The target is a DUF2087 domain-containing protein from Frigidibacter, and the binder is a nanobody (VHH).

Target sequence: MLDKTITNALLALRAQIIRENLDGLEHVNALLIQRGIDPAAQHVRRKIPVDSCKQREVKMIVLEALRGGAKRPAEIGAHFIACKPEVAPDRAMLRVYRAIYKMRDGGAVVKDGGAWRLAQ

Starting nanobody: QVQLVESGGGSVQAGGSLRLSCAASGNTSSIYAAGWFRQAPGKEREGVAALNTRNRKPYYADSVKGRFTVSLDNAKNTVYLQMNSLKPEDTALYYCAATDIPGVDDPDEVGIYEYWGQGTQVTVSA

Backbone model:
């Protein structure tokens, strides 16, 4: 019981180090090996960066905004600004409109009255 | 960069006519749509007339249809607004605007316009 508790704590620490890209991975791996646990057999997914939306291309932001159904340009613009708050609103709307029209010409979106939706 | 300069504003009695001009300079070959907006005191800026510069298809606000005509002179890089049968409610500051967004088919949306003139006053007295 105590030995298994220590092993589980080391595995949890290792997972946290990997997810958060912290120092100390080689030391935790050495402790796991000493206990008969192969660190290479452990699967840990890296944590998705908090600012991933901030780095996202305008096309992907538009597609995400439209995932829940048709949206007006102002609603798509609000989604863009939430991802890129440093961009002034009028510049955000220009970028959104430029992306929407290019995506319509490429067949990814269609106009639906005063709104836009995925072409499906 | 595109620069827009309006001219032709002034005072006129109801029923009269005016012609506004908007001369464009700079990278004018990139322009896909150009048009006219107006703002009366205490009101929001509204679209008046616009056209696609590729096919010259015009768009008009319902309030000006049949009275106003938008046109383009490519040789002069100039967009015109011919205003006939003017009414006191046409009194406003008139702005020229242009966009380089390719493929615009509804040029009445204010959010598509990056380039704006300083405006020219139109006053229509009863």
């Amino acid at each position: 019981m105590l030995d298994k508790t220590i092993t589980n704590a080391l595995l949890a620490l290792r997972a946290q180090i990997i997810r958060e890209n912290l120092d100390g991975l080689e030391h935790v791996n050495a402790l796991l090996i000493q206990r008969g646990i192969d660190p290479a057999a452990q699967h840990v997914r890296r944590k998705i960066p908090v600012d991933s939306c901030k780095q996202r291309e305008v096309k992907m932001i538009v597609l995400e905004a439209l995932r829940g159904g048709a949206k007006r340009p102002a609603e798509i613009g609000a989604h863009f600004i939430a991802c890129k708050p440093e961009v002034a609103p009028d510049r955000a709307m220009l970028r959104v409109y430029r992306a929407i029209y290019k995506m319509r010409d490429g067949g990814a979106v269609v106009k639906d009255g005063g709104a836009w939706r995925l072409a499906q | 960069q595109v620069q827009l300069v309006e001219s032709g504003g002034g005072s006129v009695q109801a029923g009269g006519s005016l012609r506004l001009s908007c001369a464009a300079s700079g990278n004018t070959s990139s322009i896909y749509a150009a048009g006219w907006f107006r703002q009366a005191p205490g009101k929001e800026r509204e679209g008046v007339a616009a056209l696609n510069t590729r096919n010259r298809k015009p768009y008009y606000a319902d309030s000006v249809k049949g009275r106003f005509t938008v046109s383009l002179d490519n040789a002069k890089n100039t967009v015109y607004l011919q205003m006939n049968s003017l009414k006191p409610e046409d009194t406003a500051l008139y702005y020229c605007a242009a966009t380089d967004i390719p493929g615009v088919d509804d040029p009445d949306e204010v959010g598509i316009y990056e380039y704006w003139g300083q405006g020219t006053q139109v006053t229509v007295s009863a």

The site comprises target residues D90, R91, M93, L94, Y97, R98, Y101 and R104 in helices, plus K111 and W116 in strands. Numbering is sequential along each chain and follows no antibody scheme. All structures and binding outcomes here are computational estimates, and none has been measured.

The starting nanobody engages through CDR3. Its D100, D105, D106 and E114 form salt bridges with target R98, R104, K111 and R91, respectively, while its I101, V104 and I112 cover the target tyrosines. Each variant is built on and compared with the incumbent, the best design so far.

Binder mutation I101V is predicted to be strongly deleterious. The isoleucine rests against target Y97, R98 and Y101, whereas valine yields no reliable model of the complex. Only one methylene is removed, which suggests that this position needs reach as well as hydrophobicity.

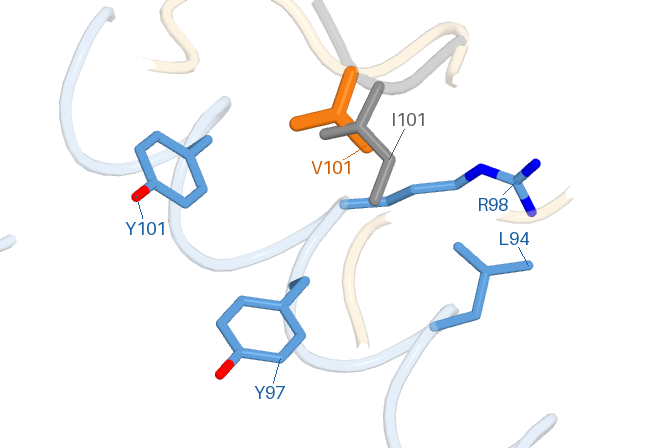
Binder I101V is shown with the old side chain in gray, the new one in orange, and target L94, Y97, R98 and Y101 in blue. Each close-up shows one of several predicted models, with close polar atoms joined by dashes; the discussion ignores those that don't recur across predictions.

D108L scores above the starting design and becomes the incumbent. Neither residue at this CDR3 position has a stable contact with the target, but the neighbors shift: binder D105 takes over the salt bridge to target K111 from binder D106 and also lies against that lysine, while binder E109 loses its hydrogen bond to target Y97. The benefit appears indirect, perhaps because removing a charge lets this acidic loop settle differently.

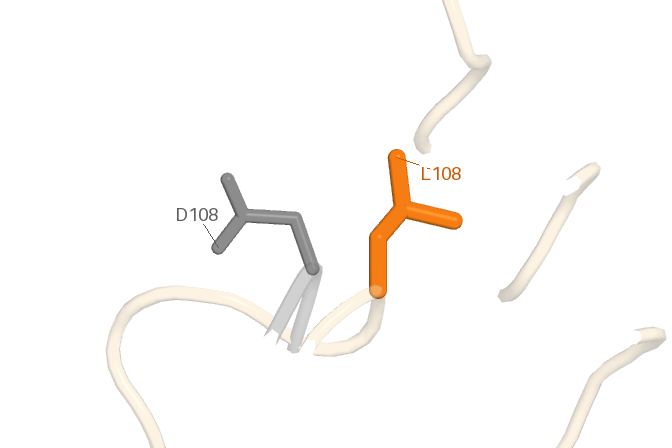
Binder D108L is shown, with no target residue near enough to draw.

With A33Y and V104P, predicted binding is weaker. Position 33, in CDR1, makes no lasting target contact either way, and proline sits against target Y101 as valine does. Binder D105 gains packing with target Y101 and W116, and binder E114 with target R91, but binder I101 comes away from target Y97. That loss may outweigh the gains, though neither mutation can be blamed individually.

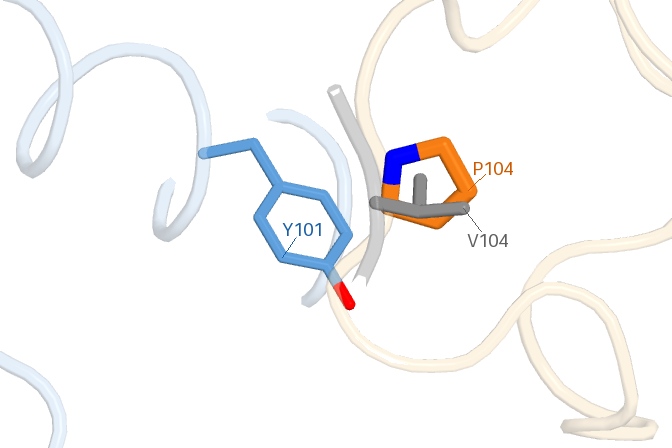
Binder V104P is shown beside target Y101.

Pairing A33Y with P102K is predicted to be neutral, so the incumbent stays. Position 33 again has no settled contact. Binder P102 only grazes the target's R104 and D105, and lysine only grazes R104, consistent with little changing at the interface.

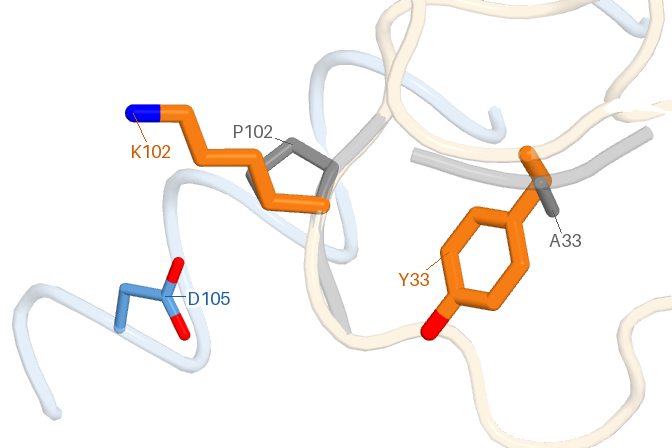
Binder P102K and A33Y are shown with the target's D105.

The variant carrying P102I, D105N, E109M and Y113M scores far below the incumbent. It cannot be placed on the target with confidence. In the incumbent, binder D105 has a backbone hydrogen bond to target Y101 and salt bridges to target R104 and K111, binder E109 leans on target Y97, and the other two positions are peripheral. Neutralizing D105 is a plausible cause, but this variant does not isolate it.

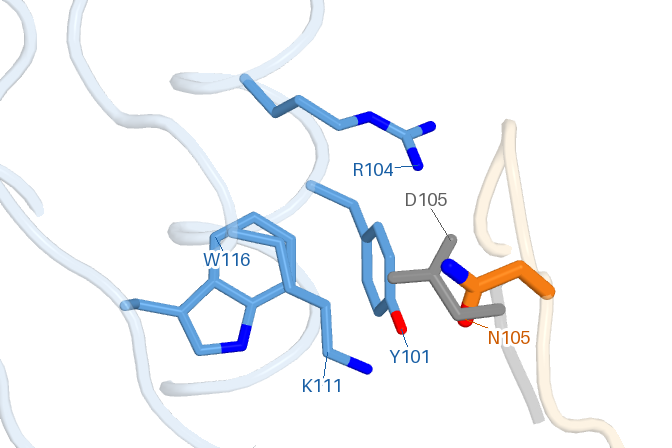
Binder D105N is laid onto the earlier design's pose, with target Y101, R104, K111 and W116.

Y32N and G111H together are predicted to be beneficial, and both join D108L in the incumbent. Position 32, in CDR1, has no consistent target contact before or after. Binder G111 merely brushes target M93, L94 and Y97, whereas histidine packs against M93 and Y97. A ring filling the space beside a methionine and a tyrosine is the visible explanation, although Y32N may also contribute.

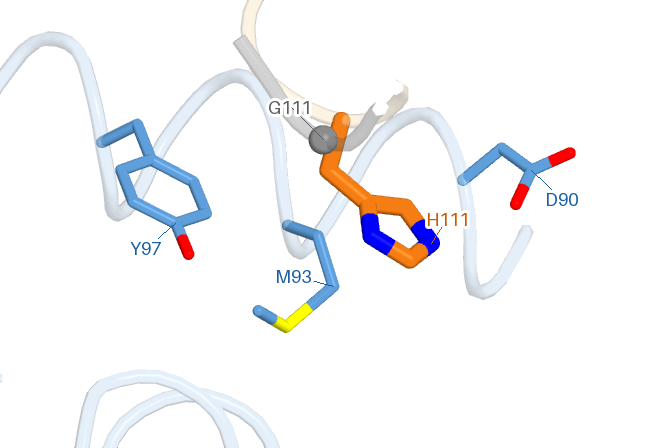
Binder G111H is shown with target D90, M93 and Y97.

Combining V104I with D105Y is expected to hurt. Isoleucine preserves the contact with target Y101. The new tyrosine keeps the backbone hydrogen bond and spreads across target Y101, R104, K111 and W116, but forms neither of the aspartate's salt bridges. Broader packing seems a poor exchange for charge in this basic corner.

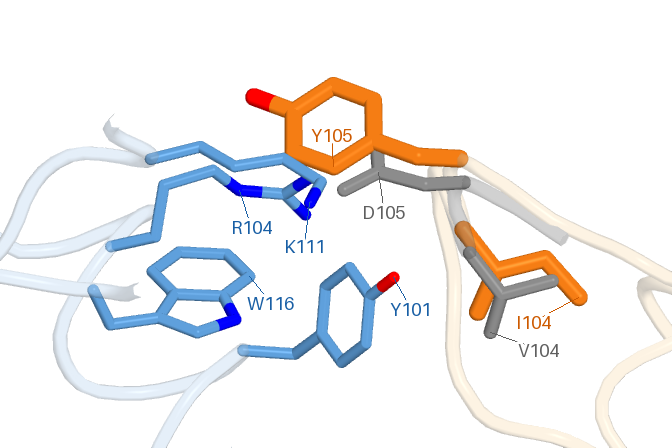
Binder D105Y and V104I are shown with target Y101, R104, K111 and W116.

D105I alone makes predicted binding much weaker. Isoleucine retains the backbone hydrogen bond to target Y101 and touches Y101, K111 and W116, while the salt bridges to target R104 and K111 vanish. As a single mutation, it gives more direct evidence that hydrophobic contact does not replace the carboxylate here.

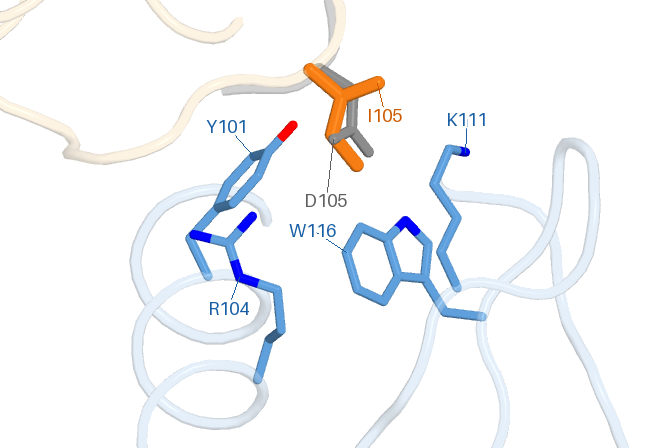
Binder D105I is shown among target Y101, R104, K111 and W116.

H111Y with E114W is predicted to be severely damaging. Tyrosine adds a hydrogen bond to target D90 and lies against D90, M93, L94 and Y97. Binder E114, which in the incumbent touches target L94 and pairs with R98, becomes a tryptophan that only rests on R98. Binder D105 also loses its backbone hydrogen bond to target Y101. These losses may dominate, leaving the merit of tyrosine alone unknown.

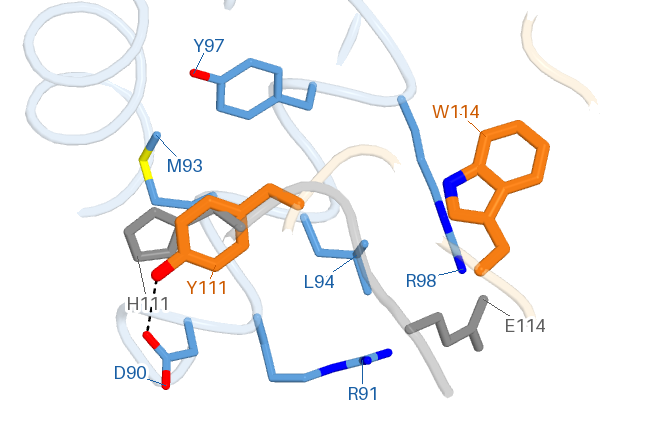
Binder H111Y and E114W are shown with target D90, R91, M93, L94, Y97 and R98.

Together, D100P, G103Q, H111M and E114L score far below the incumbent. No dependable bound structure emerges. The mutations remove both acids that pair with target R98, replace the ring against target M93 and Y97, and enlarge the glycine that hydrogen-bonds to target R104. Leaving R98 without a partner could matter, as could a changed loop shape.

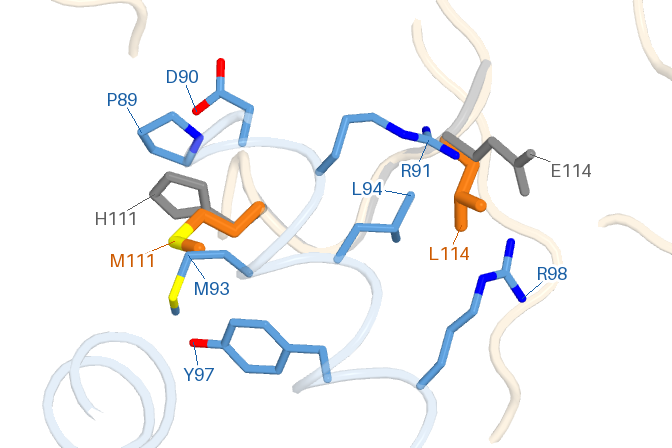
Binder H111M and E114L are laid onto the earlier design's pose, with target P89, D90, R91, M93, L94, Y97 and R98.

Predicted binding is weaker for G103D plus E114R. Position 103 keeps its backbone hydrogen bond to target R104, and position 114 still touches target L94, but its salt bridge to R98 is gone. Reversing a charge beside an arginine is the likelier cost, though an effect of G103D cannot be excluded.

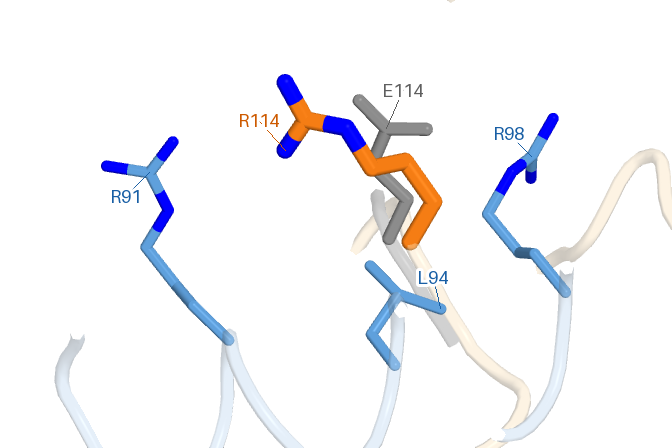
Binder E114R is shown with target R91, L94 and R98.

D105P and Y113F are expected to hurt greatly. Proline touches target Y101 but gives up the backbone hydrogen bond and the salt bridges, as fits a residue with no amide hydrogen or charge. Binder P102 also loses the backbone hydrogen bond it makes to target R104 in the incumbent, and binder V104 leaves target Y101. Position 113 loses only a glancing contact with target L94, so disruption around 105 is the more plausible cause.

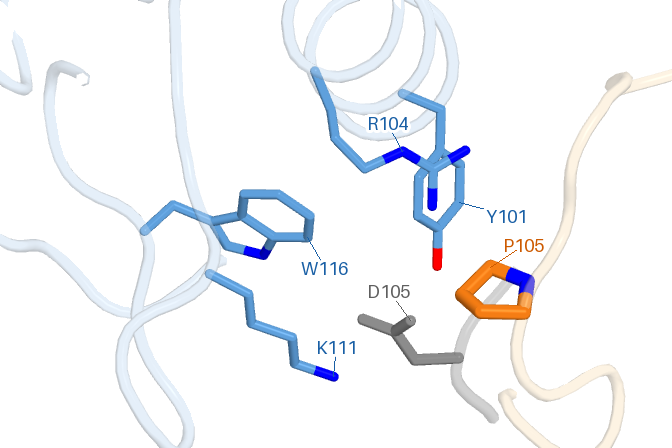
Binder D105P is shown with target Y101, R104, K111 and W116.

The combination of D100Y, I101L, G103T and D105E is predicted to be highly deleterious. Leucine contacts target L94, Y97, R98 and Y101, threonine adds packing against target R104, and glutamate preserves the salt bridges to R104 and K111. However, tyrosine at 100 abandons target R98, binder P102 loses its hydrogen bond to target R104, and binder V104 separates from target Y101. An acid at 105 is evidently not sufficient in this setting.

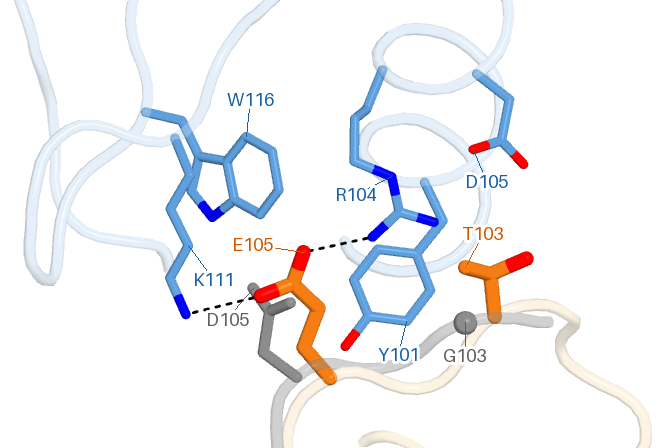
Binder D105E and G103T are shown with the target's Y101, R104, D105, K111 and W116.

On its own, D100P scores below the incumbent. The salt bridge to target R98 disappears with no contact in its place, and binder P102 loses its backbone hydrogen bond to target R104. This supports a role for the acid at 100, although proline's restricted backbone may add to the penalty.

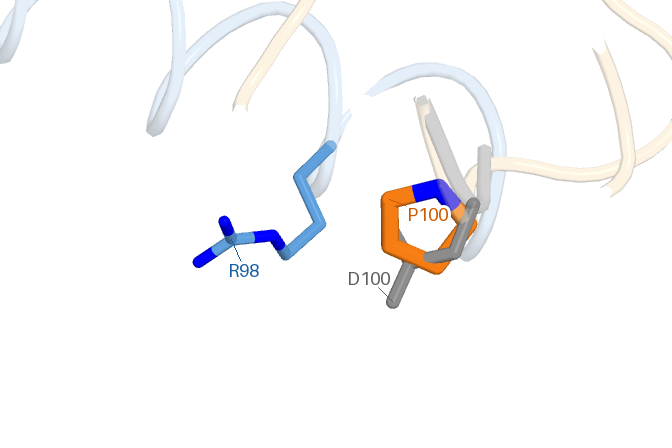
Binder D100P is shown beside target R98.

The variant with A33Y, P102K, G103S and V104P is predicted to be advantageous and becomes the incumbent. Serine keeps the backbone hydrogen bond to target R104, and proline stays against target Y101. Binder Y33 and K102 have no persistent target contact, so the hydrogen bond from 102 is lost. Binder D105 gives up its salt bridge to target R104 but gains another hydrogen bond to Y101 and packing with W116, and binder I112 now reaches target Y101.

The loop may fit the aromatic surface more closely. G103S is the only mutation here not tried before, but both the combination and the background differ from the earlier pairs, so it cannot take sole credit.

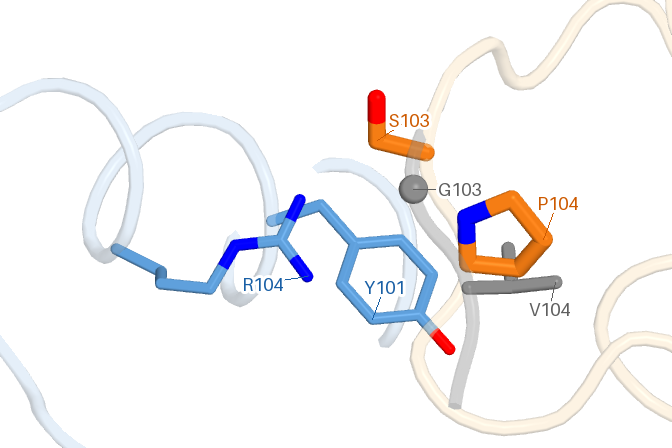
Binder G103S and V104P are shown with target Y101 and R104.

This last variant is the best overall, with much stronger predicted binding than the start and a confidently modelled interface. It carries Y32N, A33Y, P102K, G103S, V104P, D108L and G111H.

Final nanobody: QVQLVESGGGSVQAGGSLRLSCAASGNTSSINYAGWFRQAPGKEREGVAALNTRNRKPYYADSVKGRFTVSLDNAKNTVYLQMNSLKPEDTALYYCAATDIKSPDDPLEVHIYEYWGQGTQVTVSA

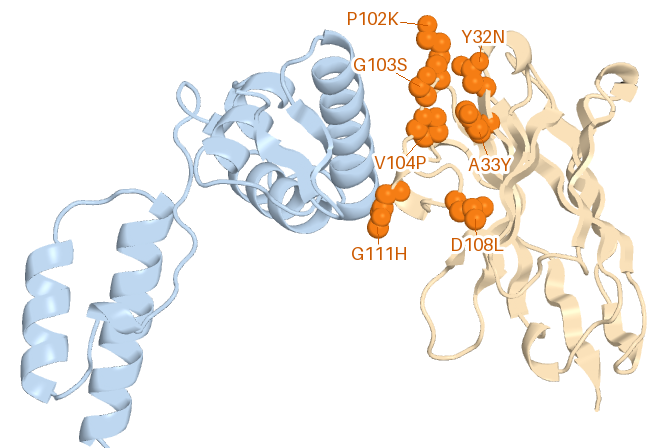
The final complex is shown with the target in pale blue, the binder in pale orange, and side chains that differ from the start as orange spheres.

Against this target, the predictions favor a CDR3 that sets acids against the basic residues and covers the tyrosines between them. On the binder, that means D100 and E114 for target R98, and aspartate at 105 for target K111 and Y101; its bridge to target R104 appears expendable. Packing comes from binder I101, P104 and I112 around target Y101, and from binder E109, H111 and I112 at target Y97, with the histidine also reaching M93. Glycine or serine suits position 103, where the bond to target R104 is a backbone one, and leucine is preferred to aspartate at 108 despite having no direct contact.

The predictions argue against shortening I101, putting hydrophobic residues or proline at 105, and removing or reversing the charges at 100 and 114, although the evidence at 114 comes only from combined mutations. Variants that give up one of these acids score lower even when they add packing.